Our target is a putative PIN-family toxin component of a toxin-antitoxin system from Candidatus Roizmanbacteria: MEQIPIFLDTDVIISALISSKGAAFTILNNQMLQKIVSKYIVEEVTEVCRRLKISKQKQSTLKNLTQISVQLKKEELMKTFAGYVLDQEDCHVVAGAVISGTKFLLTYNLKDYRTLKISNDLSVMVMSPGTFLQYLRSL

Our starting binder is a nanobody of 116 residues: QVQLQESGGGLVQAGGSLRLSCAASGNISKGYPMGWYRQAPGKEREFVAGIYDLVTASADSVKGRFTISRDNAKNTVYLQMNSLKPEDTAVYYCAAKNVAKRDTYWGQGTQVTVSS

Predicted structure:
């Protein structure tokens, strides 16, 4: 059985931790999806959880995440990826999606990404969790 | 049309090394995102390492042991595999994104077997 690989932005993971009633939670618990994150995403999730006082026990409910390590520092990723984002701090998200070979990058902050340019140049579809669930149903 | 041909697989003892090659032919742009994936019997195919432009990444399970590199003049991607373990036994697949057509090209795979 072949899983569909997807790359997850920080906000999708946080949304799934905060609520069991939504597309993000549904996606995180779907066994037909290979959920991919980078170490940078994990670091961001950890910091947000600390600020929001989300317990380690709740964080442990995020199972079956495939982690990858990107070799360049976040600051150096701007040389390749700055043209795809409005906030250069998000370059690592695009980098992770592209280099892991995923076709889908899930985020709630679509406006922070130049989604048409990413799709045309890098063959990655940037979608909200809700839009992605609609895509899955159409299959 | 793009064709990917993997080579360099084989049988090796634990602790040993192998270098996989993936030669791309056909109409593929330089700098396409390329990567290596593997599939062990009864398991899902998993990402091993990827390369795009100067950026590389690897799965945490192989970090520090496997290194991906690219020779753009030869349109070839390599996977240097060091400190091999029995759990690295799998068929290794090369993949390349065709950004113009939003498609992924896969090689036929090369078997790597690590004996204890």
């Amino acid at each position: 059985m072949e899983q569909i690989p997807i790359f997850l932005d920080t906000d999708v993971i946080i949304s799934a931790l905060i609520s069991s009633k939504g597309a993000a939670f549904t996606i995180l618990n779907n066994q037909m999806l290979q959920k991919i994150v980078s170490k940078y995403i994990v670091e961001e999730v950890t910091e947000v959880c600390r600020r929001l006082k989300i317990s380690k026990q709740k964080q442990s409910t995020l199972k079956n995440l495939t982690q990858i390590s990107v070799q360049l520092k976040k600051e150096e990723l701007m040389k390749t990826f700055a043209g795809y984002v409005l906030d250069q701090e998000d370059c690592h998200v695009v980098a992770g999606a592209v280099i892991s070979g995923t076709k889908f990058l899930l985020t709630y902050n679509l406006k922070d990404y130049r989604t048409l340019k990413i799709s045309n140049d890098l063959s990655v579809m940037v979608m909200s969790p809700g839009t992605f669930l609609q895509y899955l149903r159409s299959l | 049309q793009v064709q990917l041909q993997e080579s360099g697989g084989g049988l090796v003892q634990a602790g040993g090394s192998l270098r996989l090659s993936c030669a791309a032919s056909g109409n593929i742009s330089k700098g396409y995102p390329m990567g290596w994936y593997r599939q062990a019997p009864g398991k899902e195919r998993e990402f091993v390492a990827g390369i795009y432009d100067l950026v590389t990444a690897s799965a945490d399970s192989v970090k520090g042991r496997f290194t991906i590199s690219r020779d753009n003049a030869k349109n070839t991607v390599y996977l240097q595999m060091n400190s091999l373990k029995p759990e690295d036994t799998a068929v290794y697949y090369c993949a390349a994104k065709n950004v113009a057509k939003r498609d992924t090209y896969w090689g036929q795979g090369t078997q790597v077997t690590v004996s204890s």

Numbering runs sequentially along each chain, with no antibody scheme. Every structure and outcome here is computed, and none comes from a measurement.

Let's walk around the site. The nanobody's CDR2 loop and neighboring framework run along a target strand, making backbone hydrogen bonds with Gln67, Ser69 and Gln71. Beside that strand, the target offers a hydrophobic patch that includes Leu77, Phe81, Val98 and Ile99, which the binder covers with Phe47, Tyr52, Val55 and Ala57. CDR3 reaches the target stretch from Ser119 to Ser123.

In each round, a script makes changes to the best design so far, which we call the template.

## Round 1

We begin with S58Y+N98D+A100P. Binder Ser58 pairs its backbone with target Ser69, Asn98 grazes target Ser123, and Ala100 has no stable partner.

The variant is favored by the calculation and becomes the template. Tyr58 keeps the backbone bond and also rests against target Gln71. Neither Asp98 nor Pro100 makes a lasting contact, and binder Asp60 lets go of target Gln67. The added aromatic surface may help, as may a loop stiffened by proline, but we can't separate them.

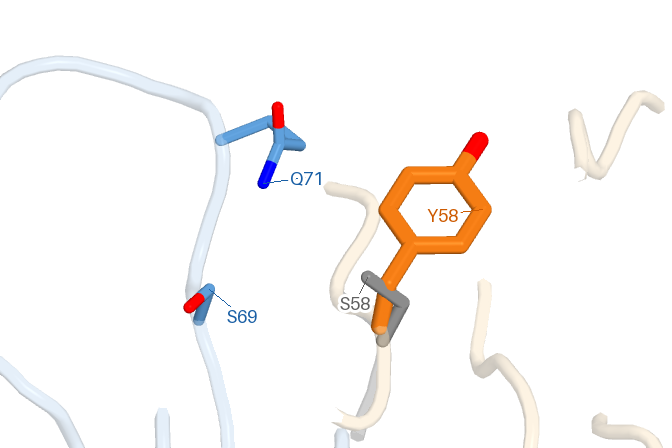
S58Y beside target Ser69 and Gln71, with the old side chain gray, the new one orange and target residues blue. In every panel, a dashed line is a polar contact in that particular model; some don't hold up in repeat predictions, and the text doesn't count them.

## Round 2

Next is Y52W+V55F+A57L. Tyr52 lies against target Thr80, Phe81, Val98 and Leu122; Val55 against Leu72, Leu77 and Ile99; and Ala57 against Val70 and Ile99.

This underperforms badly in silico, with no reliable placement of the binder, so the template stays. Enlarging three side chains together probably overfills an occupied patch.

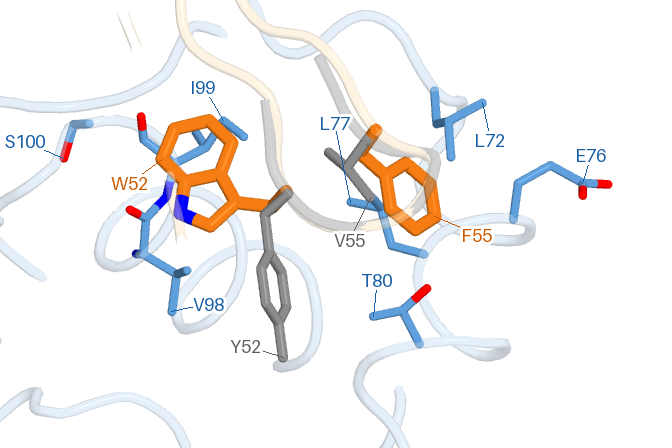
Y52W+V55F overlaid on the template's pose, with target Leu72, Leu77, Thr80, Val98 and Ile99.

## Round 3

Now consider I51P+Y52P+Y58N. Ile51 brushes target Ile99, Tyr52 covers the hydrophobic patch, and Tyr58 meets target Ser69 and Gln71.

The calculation strongly disfavors this set and settles on no clear binding arrangement. Proline lacks a backbone NH and restricts the chain, so two in succession may distort CDR2, just as two aromatic rings disappear.

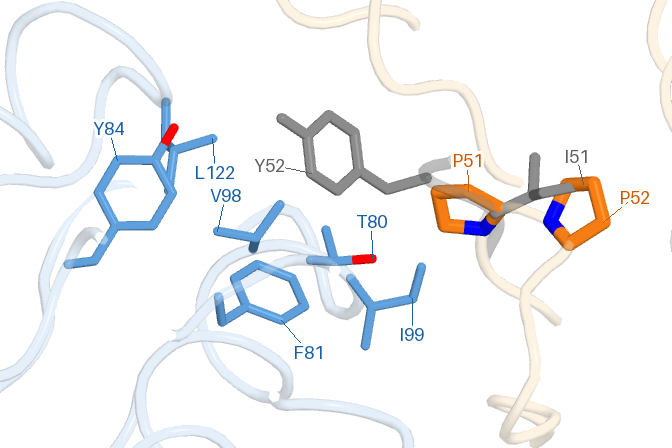
I51P+Y52P overlaid on the template's pose, with target Thr80, Phe81, Val98, Ile99 and Leu122.

## Round 4

Here we have D53W+R102S+D103Y. Asp53 touches and hydrogen-bonds to target Thr80, Arg102 bonds to target Ser119 and Asn120, and Asp103 skims target Ser123.

The changes are expected to reduce affinity sharply, and we keep the template. The complex is too uncertain to read, though lost hydrogen bonds and added bulk are both plausible causes.

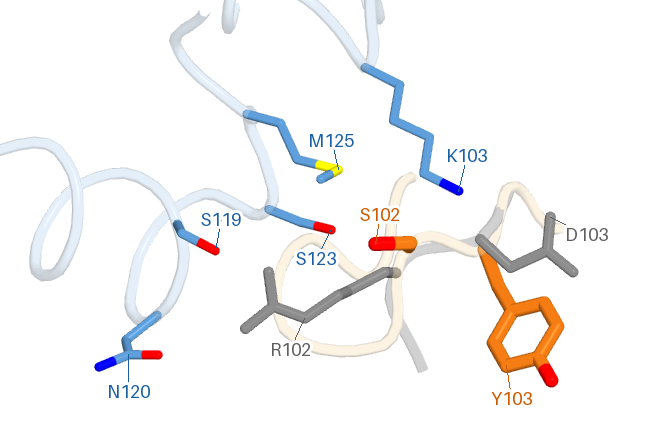
R102S+D103Y overlaid on the template's pose, near target Lys103, Ser119, Asn120, Ser123 and Met125.

## Round 5

Take D53I+Y58A+V99I. Asp53 bonds to target Thr80, Tyr58 leans on target Gln71, and Val99 sits against target Asp121, Leu122 and Ser123.

The variant underperforms in silico and is set aside. Ile53 cannot make the side-chain hydrogen bond, Ala58 keeps its backbone pairing but loses Gln71, and the binder's new Ile99 loses Ser123. These losses seem to outweigh binder Asp60 regaining target Gln67.

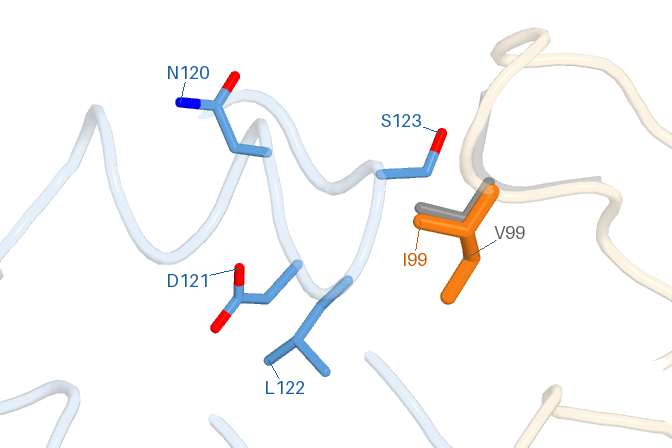
V99I beside target Asn120, Asp121, Leu122 and Ser123.

## Round 6

We turn to P33H+V99L+R102G. Pro33, in CDR1, touches target Val98. Val99 lies along target residues 121 to 123, and Arg102 bonds to target Ser119 and Asn120.

This combination is expected to enhance affinity, and it becomes the template. His33 rests on target Ile99 and hydrogen-bonds to its backbone. Leu99 contacts target Leu122, while the backbones of Leu99, Pro100 and Gly102 all bond to target Ser123. Binder Asp60 also recovers target Gln67.

There are costs: the arginine's bonds go, and binder Tyr37, Arg45 and Tyr52 lose their links to target Ser100, Glu2 and Leu122, respectively. Perhaps the flexible glycine lets CDR3 settle around Ser123, but no single change can claim the gain.

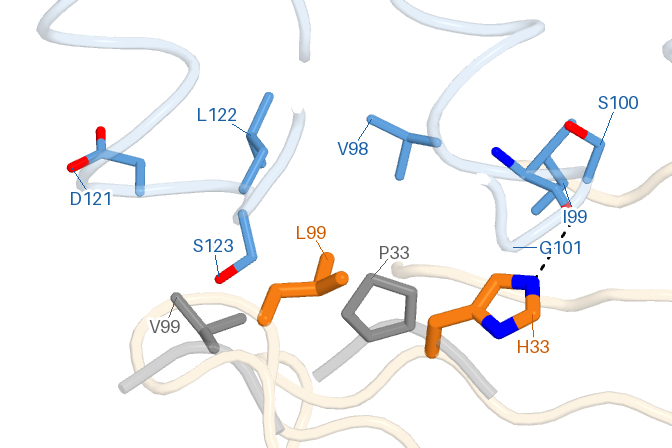
P33H+V99L with target Val98 to Gly101 and Asp121 to Ser123.

## Round 7

What about D53S+L54F+L99F? Asp53 bonds to target Thr80, Leu54 just reaches target Leu72, and Leu99 engages target Leu122 and Ser123.

It is heavily disfavored by the calculation. Phe54 now lies against Leu72, and some contacts appear elsewhere, but Ser53 has no steady partner and binder Phe47 loses target Ile99. Phe99 still touches Leu122 and Ser123, without the backbone bonds. Extra nonpolar contact apparently fails to make up for the lost hydrogen bonds.

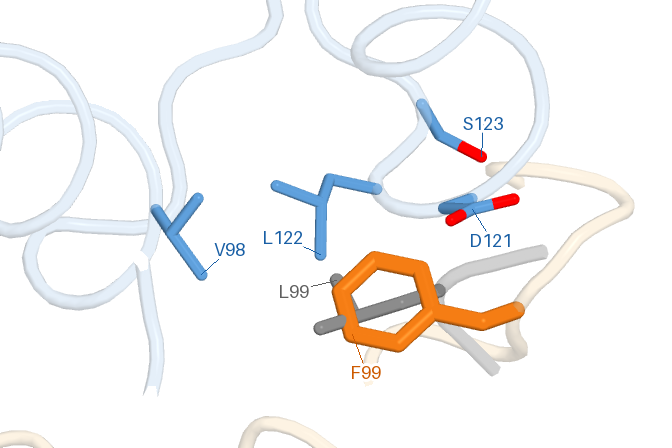
L99F among target Val98, Asp121, Leu122 and Ser123.

## Round 8

Now comes L54Y+P100V+K101R. Leu54 and Lys101 have only glancing contact with target Leu72 and Ser123, respectively, while the Pro100 backbone bonds to Ser123.

We see a large drop in expected affinity, so the template holds. All three new residues merely graze the target, and position 100 loses its bond. Binder Asp53 and Val55 also release target Thr80 and Ile99, although Arg45 and Lys97 gain polar contacts. Proline may have been holding CDR3 in a useful shape.

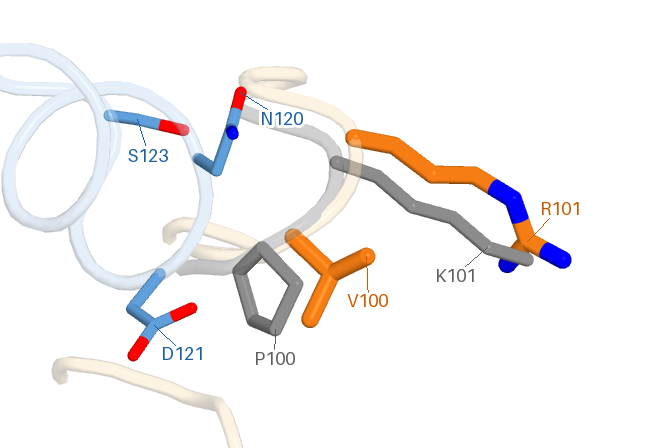
P100V+K101R near target Asn120, Asp121 and Ser123.

## Round 9

In G50Q+A59G+K101R, each original residue touches the target only lightly: Gly50 at Ile99, Ala59 at Gln67 and Ile68, and Lys101 at Ser123.

The variant underperforms by a wide margin in silico, and its position on the target is uncertain. Those light contacts explain little, though there may be no room for a side chain at position 50.

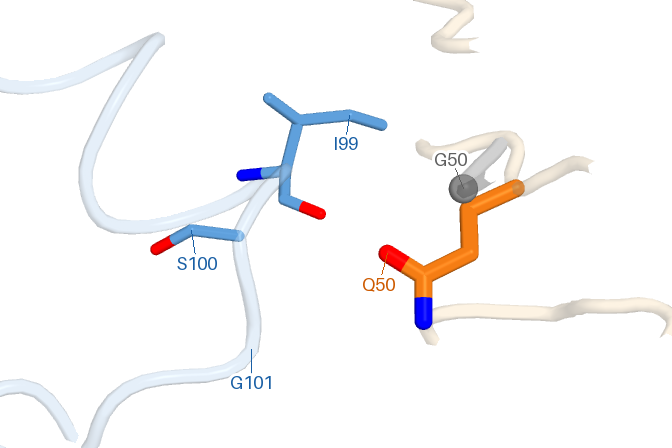
G50Q beside target Ile99, Ser100 and Gly101.

## Round 10

Let's look at H33L+T56R+L99T. His33 bonds to the backbone of target Ile99, Thr56 pairs its backbone with target Gln71, and Leu99 holds target Leu122 and Ser123.

The calculation disfavors the set, and we leave it behind. Arg56 and Thr99 preserve the earlier contacts, and Thr99 even adds a bond to the backbone of target Asp121. But Leu33 touches Ile99 without a hydrogen bond, and binder Phe47 loses target Ile99 and Ser100. The cost may therefore lie around target Ile99.

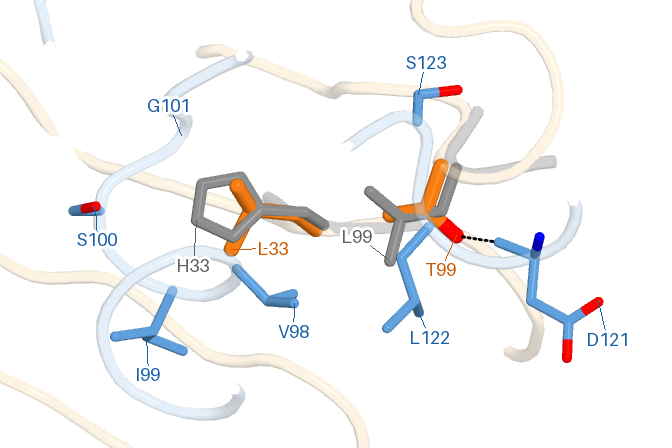
H33L+L99T with target Val98 to Gly101 and Asp121 to Ser123.

## Round 11

The next set is G50W+Y52D+L54V. Gly50 and Leu54 skim target Ile99 and Leu72, respectively, and Tyr52 rests on target Phe81 and Val98.

These changes are expected to reduce affinity greatly, and no dependable complex emerges. Aspartate would bring a charge to a nonpolar surface, and tryptophan may crowd the space beside Ile99.

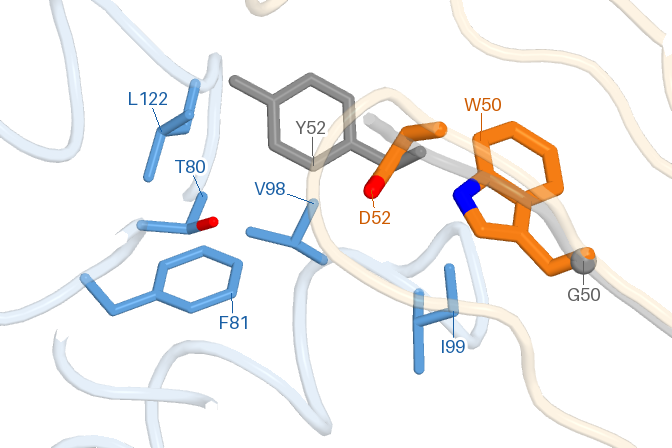
G50W+Y52D overlaid on the template's pose, with target Thr80, Phe81, Val98, Ile99 and Leu122.

## Round 12

Y52N+L54P+Y58R stays within CDR2. Tyr52 covers target Phe81 and Val98, Leu54 brushes target Leu72, and Tyr58 lies along target Ser69 and Gln71.

In silico, it severely underperforms the template. We have no trustworthy contacts to inspect, but removing both rings while constraining the backbone could undermine the loop's fit.

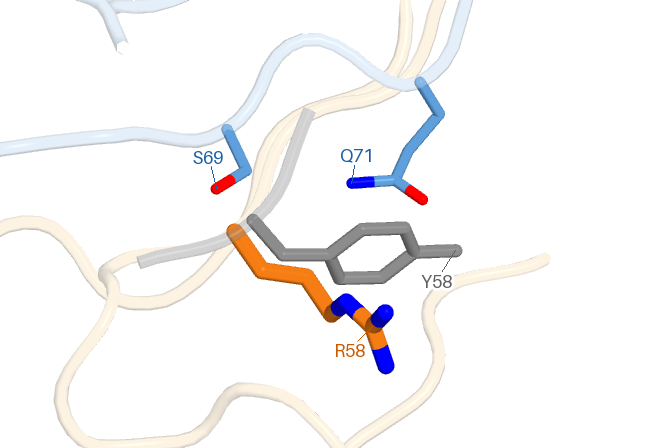
Y58R beside target Ser69 and Gln71.

## Round 13

Consider Y52R+K97R+P100S. Tyr52 sits on the hydrophobic patch, Lys97 lightly touches target residues 101 to 103, Leu122 and Ser123, and Pro100 bonds to Ser123.

The variant is strongly disfavored by the calculation, which leaves its binding mode unresolved. A charge at the patch and a looser CDR3 are both possible reasons.

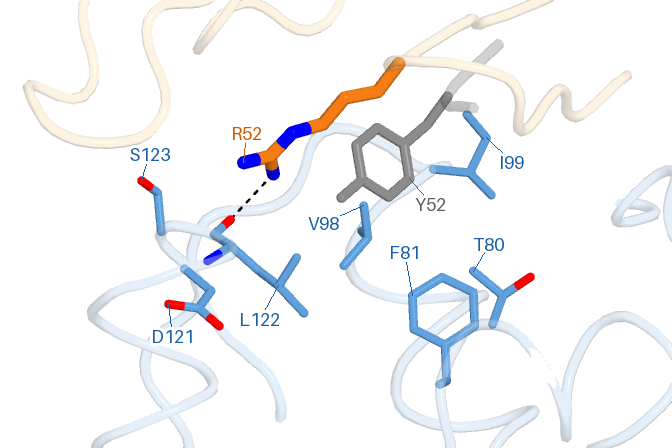
Y52R with target Thr80, Phe81, Val98, Ile99 and Asp121 to Ser123.

## Round 14

With D53P+Y58W+P100E, we change residues that hydrogen-bond to target Thr80, Ser69 and Ser123, respectively. Tyr58 also touches target Gln71.

Expected affinity falls steeply, and the binder cannot be placed with any certainty. Proline can't reproduce the aspartate's side-chain bond, and adding a proline to one loop while removing one from another may reshape both.

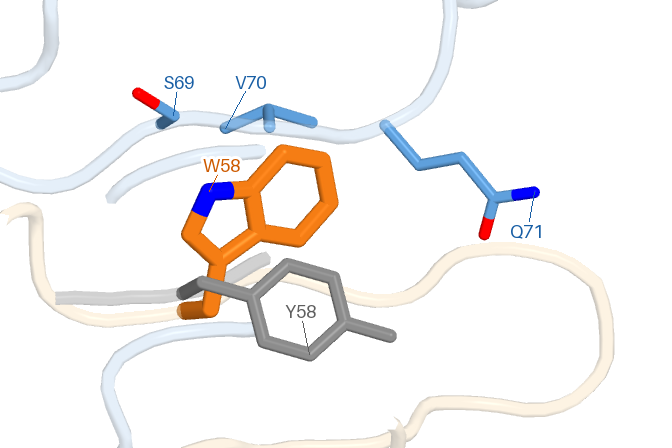
Y58W against target Ser69, Val70 and Gln71.

## Round 15

We move to Y52K+Y58I+K97Y. Tyr52 contacts target Phe81 and Val98, Tyr58 follows the target strand, and Lys97 sits loosely near target Gly101 and Ser123.

The calculation disfavors this by a large margin and gives no well-defined complex. Lysine and isoleucine may be poor substitutes for the flat tyrosine rings, though Tyr97 could also contribute.

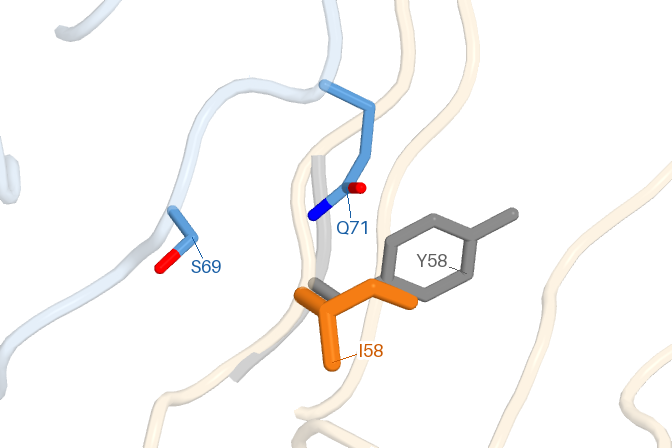
Y58I beside target Ser69 and Gln71.

## Round 16

Now take V55I+P100Y+K101V. Val55 nestles against target Leu77 and Ile99, Pro100 bonds to target Ser123, and Lys101 grazes that same serine.

The variant greatly underperforms in silico, and the template stays. Ile55 reaches further, adding target Leu72, Thr80 and Phe81, and binder His33 and Lys97 gain contacts too. Yet Tyr100 lacks the Ser123 bond, Asp53 loses its bond to Thr80, and Phe47 leaves target Ile99. Those particular interactions seem to matter more than added contact.

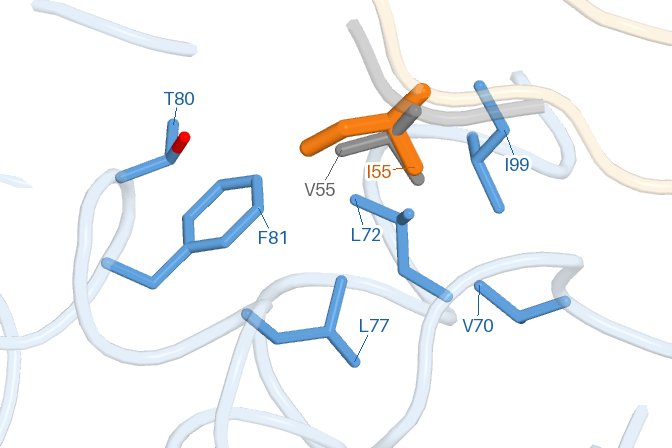
V55I among target Val70, Leu72, Leu77, Thr80, Phe81 and Ile99.

## What the predictions favor

The best design is the template from round 6, carrying S58Y+N98D+A100P and P33H+V99L+R102G. It far outperforms the starting nanobody in silico, and its interface is predicted with confidence.

Here is its sequence: QVQLQESGGGLVQAGGSLRLSCAASGNISKGYHMGWYRQAPGKEREFVAGIYDLVTAYADSVKGRFTISRDNAKNTVYLQMNSLKPEDTAVYYCAAKDLPKGDTYWGQGTQVTVSS

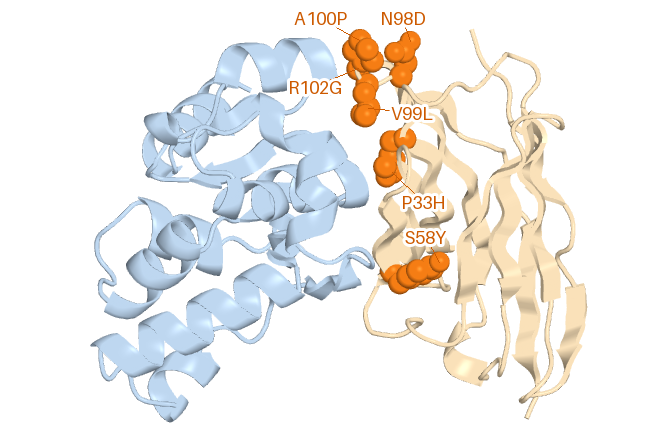
The final complex, with the target pale blue, the binder pale orange and side chains that differ from the start as orange spheres.

So what does this target want? Changes always came in groups, so preferences at single positions are inferences. The predictions favor backbone pairing from binder positions 56, 58 and 60 to the target strand, with Tyr58 resting on Gln71 and Asp60 forming a salt bridge to target Lys39. Over the hydrophobic patch, they favor aromatic Phe47 and Tyr52 alongside compact Val55 and Ala57.

Around that core, they favor side chains that can hydrogen-bond: His33 to the backbone of target Ile99, and Asp53 to target Thr80. In CDR3, they favor a medium-sized nonpolar Leu99 against target Leu122, with its backbone and those of Pro100 and Gly102 bonded to target Ser123.

They disfavor combinations that replace Tyr52, Asp53, Tyr58 or Pro100, add a large side chain at Gly50, or put proline into CDR2. Be wary, too, of extra bulk: in these models, more contact does not pay when the hydrogen bonds to Thr80 and Ser123 are disrupted.